# Shaping a minibinder for an ABM domain-containing protein

A phenylalanine on a helix of the target, an ABM domain-containing protein, offers its aromatic ring to the first and third helices of an 82-residue minibinder.

Target sequence: MKIITEIVEFNVEENLSKEEFIEIVNDLELKFHSIQSGFIDTELLYDEKSQKWIMIQHWESIEDLKSASSKMFKDSSTEKFRKALKNQTVKMNIIPQIKSWKL

Starting binder: GEEARLFKAAAERALRRARELLRREGFEGVTPEKIKRIVARVFEELAPDLPEPQLGFLEARTYGMVAYDVREDEKAAEAAAQ

That residue, F73, belongs to a site spanning target helices and strands. All structures and changes in binding here come from computation, not measurement. Each trial modifies the incumbent, the best design so far.

## 1. Y68E+E72L

Is Y68E+E72L a help, a hindrance, or neither for binding?

Prediction: A major hindrance. On binder helix 3, Y68 rests against target I4, I62, I94 and P96, while E72 grazes that proline. The variant has no reliable pose. Placing a charge against this nonpolar patch is probably costly, though neither substitution is tested alone.

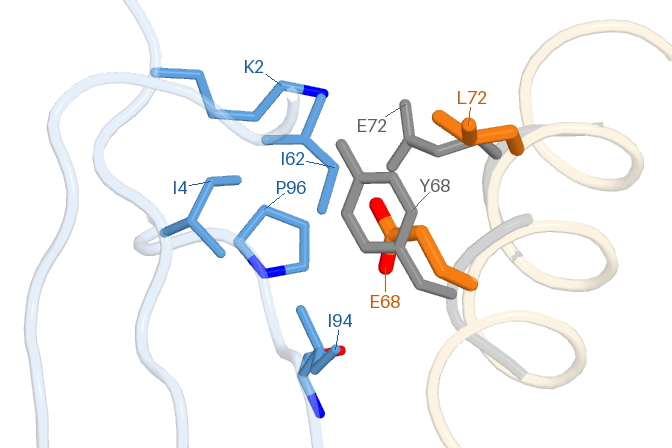
Y68E+E72L overlaid on the earlier pose near target I4, I62, I94 and P96, with old side chains gray, new ones orange and target residues blue. Here and below, any dashes link polar atoms that lie close in one sampled model; the text counts only contacts that most of the models share.

## 2. Y63F+M65R

Does Y63F+M65R make the binder less effective?

Prediction: Yes, far less effective. Binder Y63 only brushes target M92 and N93, whereas M65 nestles against target L65, K66 and I94. No convincing complex emerges. Arginine may suit those nonpolar and positive neighbors poorly, but the lost tyrosine hydroxyl could also matter.

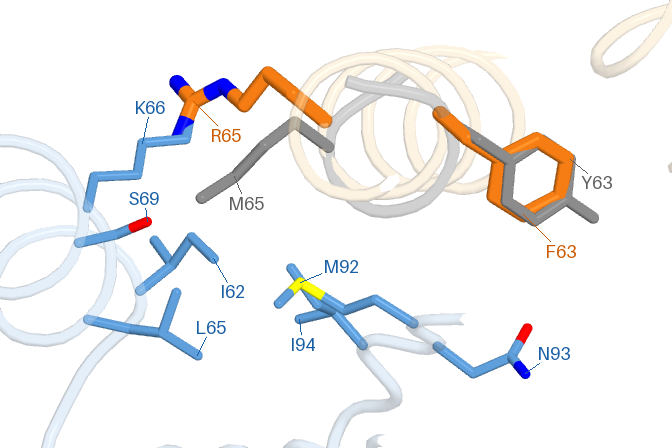
Y63F+M65R overlaid on the earlier pose near target L65, K66, M92 and I94.

## 3. M65I

Does M65I tend to improve or spoil binding?

Prediction: It tends to improve it. Isoleucine only skims target K66 and I94 and gives up methionine's contact with target L65. Elsewhere, binder L55 gains a backbone hydrogen bond to target N87. The lighter local packing does not explain the benefit. M65I is carried forward.

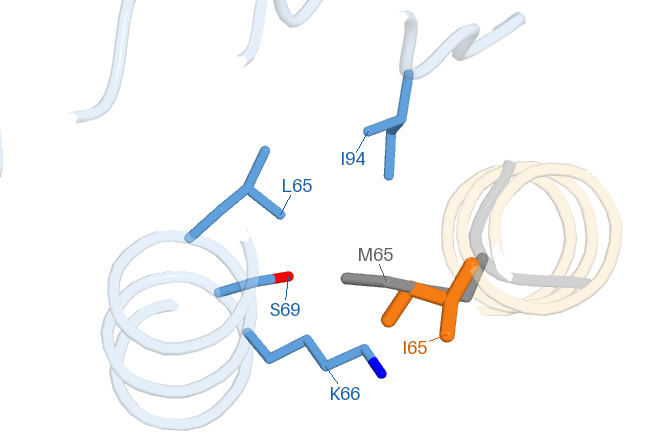
M65I beside target L65, K66 and I94.

## 4. F7V+P53H

What is the verdict on F7V+P53H: help, hindrance, or neither?

Prediction: A hindrance. On binder helix 1, valine contacts target F73 more fully than F7 does in the incumbent. On helix 3, H53 trades proline's glancing contact with target N87 for packing against K83. Binder Q54 and L55 lose their hydrogen bonds to target R82 and N87, which may outweigh the added packing.

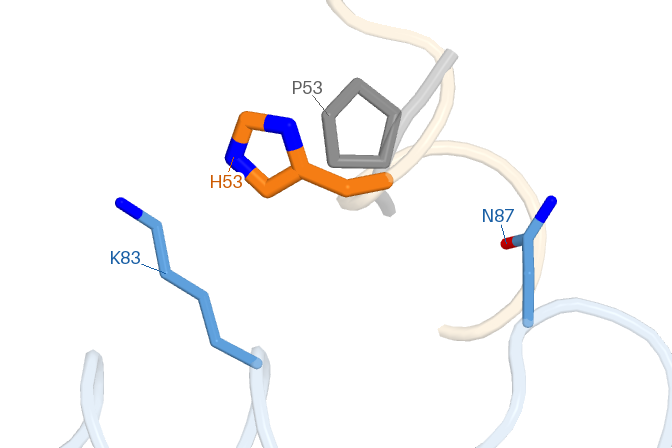
P53H beside target K83 and N87.

## 5. L58Q+R61P

Does L58Q+R61P leave the binder less effective?

Prediction: Yes, much less. Binder L58 and R61 both lean on target F73, and the arginine also contacts target M92 and hydrogen-bonds to S69. The variant cannot be placed with confidence. Proline may distort helix 3, and polar glutamine may be a poorer partner for the ring.

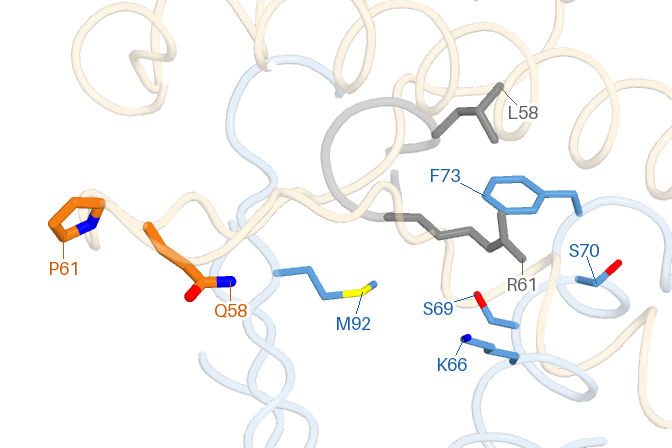
L58Q+R61P overlaid on the earlier pose near target S69, F73 and M92.

## 6. G64M+I65Q

Is G64M+I65Q likely to improve binding or spoil it?

Prediction: It spoils it badly. Binder G64 lies just within reach of target M92 and I94, and I65 of target K66 and I94. With no dependable pose afterward, crowding by methionine and the polarity of glutamine both remain possible causes.

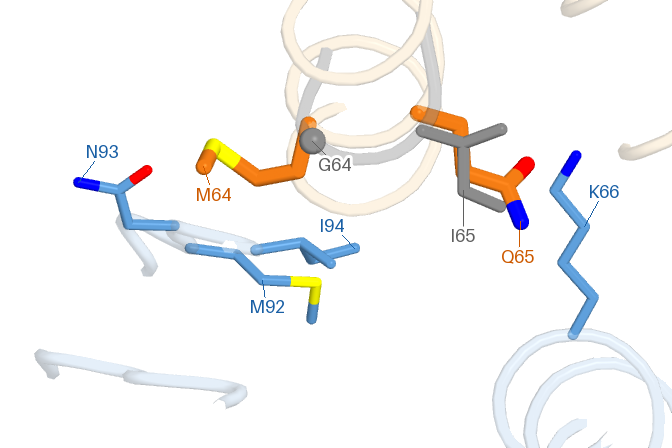
G64M+I65Q beside target K66, M92 and I94.

## 7. L58V+A60L

Does L58V+A60L help binding, hinder it, or do neither?

Prediction: It hinders it severely. Binder L58 meets target F73, and A60 sits against target strand residues V90 and K91. The variant's placement is uncertain. Valine may fall short of the ring, or leucine may be too bulky beside the strand.

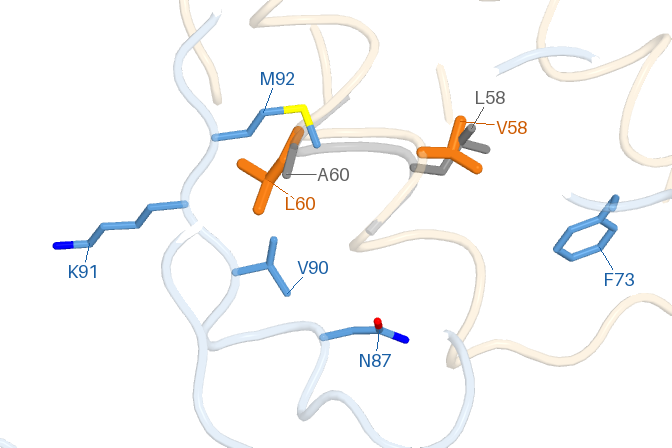
L58V+A60L beside target F73, V90 and K91.

## 8. R61A

Does R61A render the binder less effective?

Prediction: No; about equally effective. Alanine keeps the contacts with target F73 and M92 but loses the hydrogen bond to S69. This suggests that arginine's charged tip brings little net benefit. The incumbent stands.

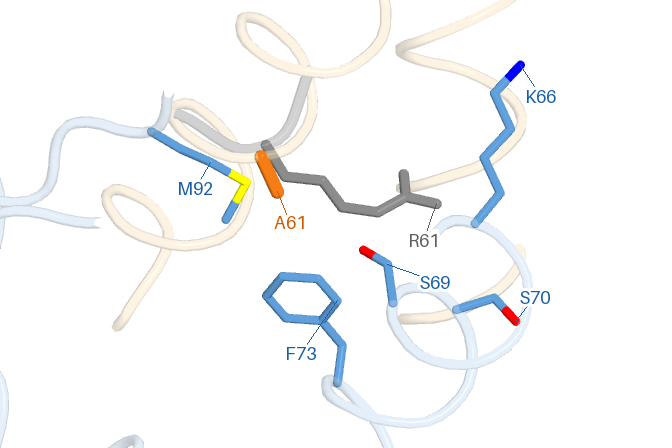
R61A beside target S69, F73 and M92.

## 9. R61H

Does R61H tend to improve or spoil binding?

Prediction: It seems to do neither. Histidine reproduces arginine's hydrogen bond to target S69 and its packing with S69, F73 and M92. Similar contacts plausibly account for the similar result, and the incumbent keeps R61.

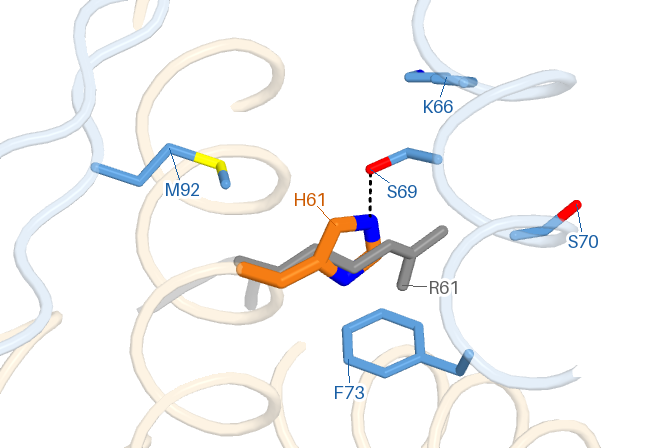
R61H beside target S69, F73 and M92.

## 10. I65L

Is I65L a help, a hindrance, or neither?

Prediction: Neither, really. Leucine engages target K66 and I94 more fully than isoleucine does. Meanwhile, binder F57 gains contact with target M92 but loses R82 and L85, so the changes may cancel. The incumbent keeps I65.

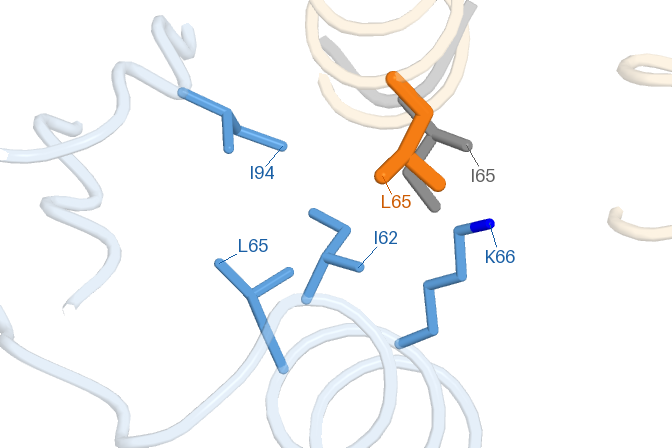
Binder I65L beside target L65, K66 and I94.

## 11. R61V

Does R61V make the binder less effective?

Prediction: No, more effective. Valine lets go of target S69 while staying against F73 and M92. Binder F7 now reaches target S69 and S70, and binder E3 forms a salt bridge with target R82, although hydrogen bonds from binder Q54 and L55 disappear. A nonpolar side chain larger than alanine may suit this greasy spot. R61V joins M65I in the incumbent.

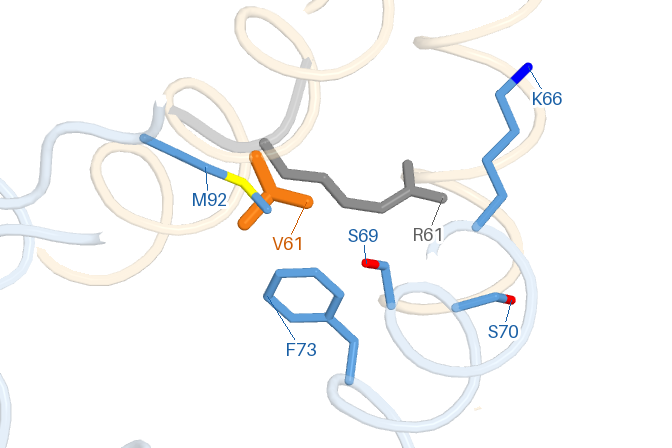
R61V beside target S69, F73 and M92.

## 12. E3L

Would E3L improve binding or spoil it?

Prediction: Apparently neither. On binder helix 1, the salt bridge to target R82 gives way to leucine packing against target F73. Binder E52 and G56 gain hydrogen bonds to target N87, while E52 loses its backbone bond to target Q88. The exchange seems even, and the incumbent is unchanged.

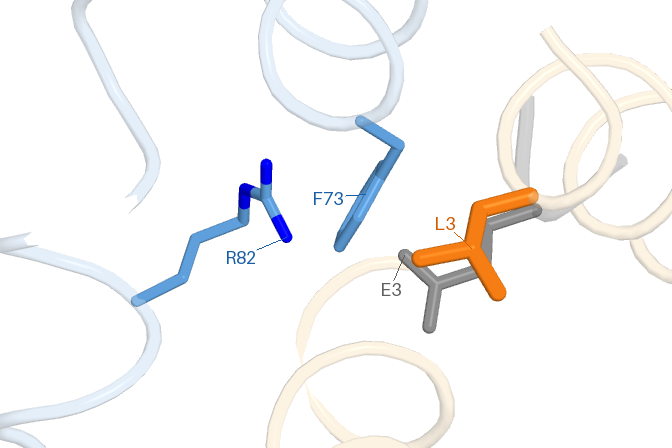
E3L beside target F73 and R82.

## 13. E3L+P53S

What is the verdict on E3L+P53S: help, hindrance, or neither?

Prediction: A help. Binder L3 again forfeits the salt bridge and here only grazes target F73. Serine keeps proline's backbone hydrogen bond to target N87, and binder G56 and F57 add their own. Since E3L alone changes little, P53S appears to make the difference, perhaps by letting the backbone settle against N87, though it may need L3 alongside it. Both are carried forward.

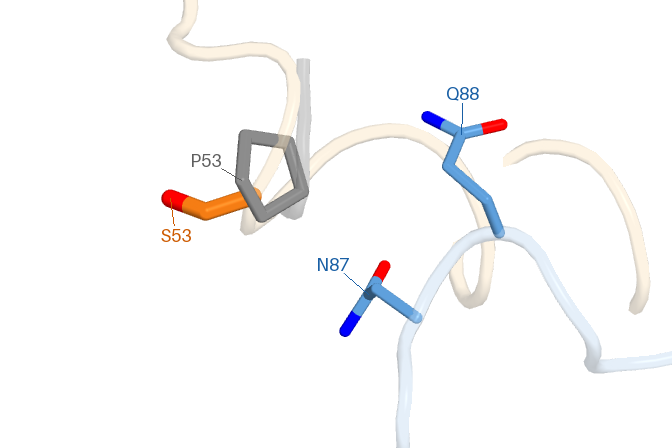
P53S beside target N87 and Q88.

## 14. V61L

Is the binder less effective with V61L?

Prediction: No; about as effective. Leucine retains target F73 and M92 and also reaches S69, while binder F7 loses its packing with F73. Either branched, nonpolar side chain seems to fit. The incumbent keeps V61.

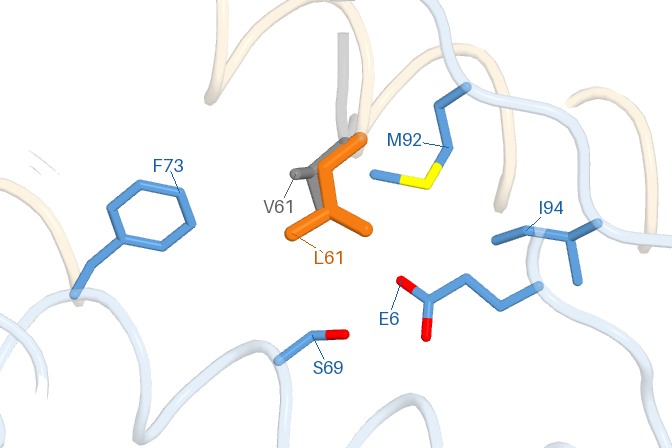
V61L beside target S69, F73 and M92.

## 15. E72D

Does E72D tend to improve or spoil binding?

Prediction: It tends to spoil it. Binder E72 brushes target P96, whereas the shorter aspartate finds no lasting contact. Binder R71 also loses its hydrogen bond to the backbone of target I94, which may loosen this end of helix 3. E72 stays.

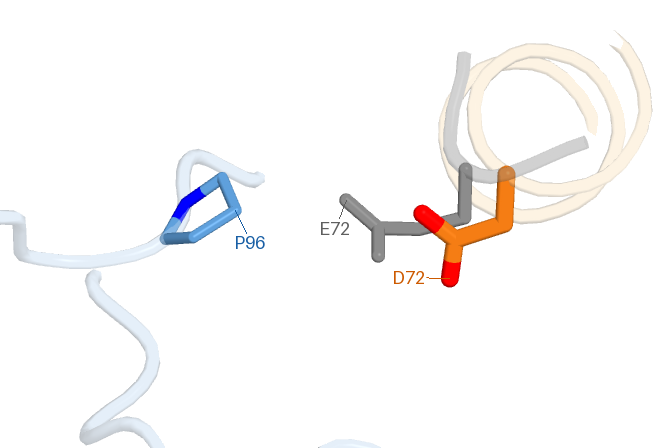
E72D near target P96.

## 16. A4Q+K8E

Is A4Q+K8E a help, a hindrance, or neither?

Prediction: A help. On binder helix 1, Q4 preserves alanine's contact with target K74 and adds packing and a hydrogen bond with S70. Binder E8 also sits against and hydrogen-bonds to that serine, which K8 hardly reaches. These polar contacts may anchor the helix, though the separate contributions are unknown. Both substitutions are kept.

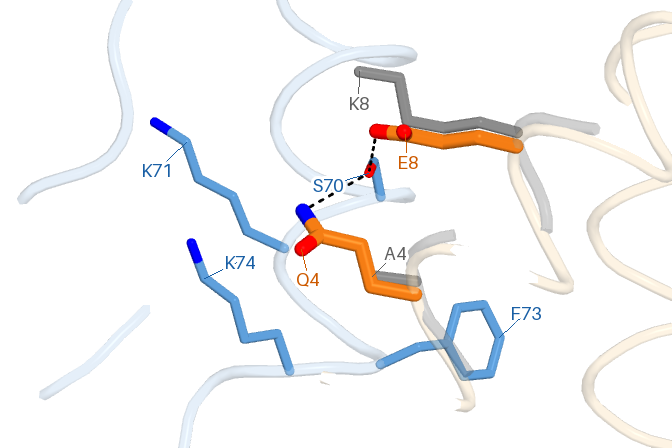
A4Q+K8E beside target S70 and K74.

## The resulting design

The best design combines E3L+A4Q+K8E+P53S+R61V+M65I. It is predicted to bind far better than the start, with a confidently modelled interface.

Final sequence: GELQRLFEAAAERALRRARELLRREGFEGVTPEKIKRIVARVFEELAPDLPESQLGFLEAVTYGIVAYDVREDEKAAEAAAQ

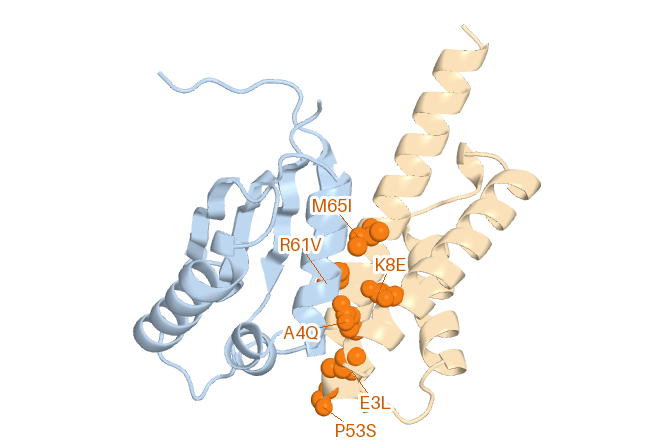
The final complex, with the target pale blue, the binder pale orange and side chains that differ from the start as orange spheres.

## What this target wants

The predictions favor nonpolar cover for target F73, supplied by binder L3, F7, F57, L58 and valine or leucine at 61. Further along helix 3, they favor isoleucine or leucine at 65 and retain Y68 against target I4, I62, I94 and P96.

Polar contacts surround this core. Binder Q4 and E8 hydrogen-bond to target S70, binder S53, G56 and F57 make backbone bonds to target N87, and binder D69 pairs with target K66.

The predictions disfavor shortening binder E72 to aspartate. They also caution against bulk at binder positions 60 and 64, proline at 61, a smaller or polar residue at 58, polarity or charge at 65, and glutamate at 68, although each of these warnings rests on paired substitutions.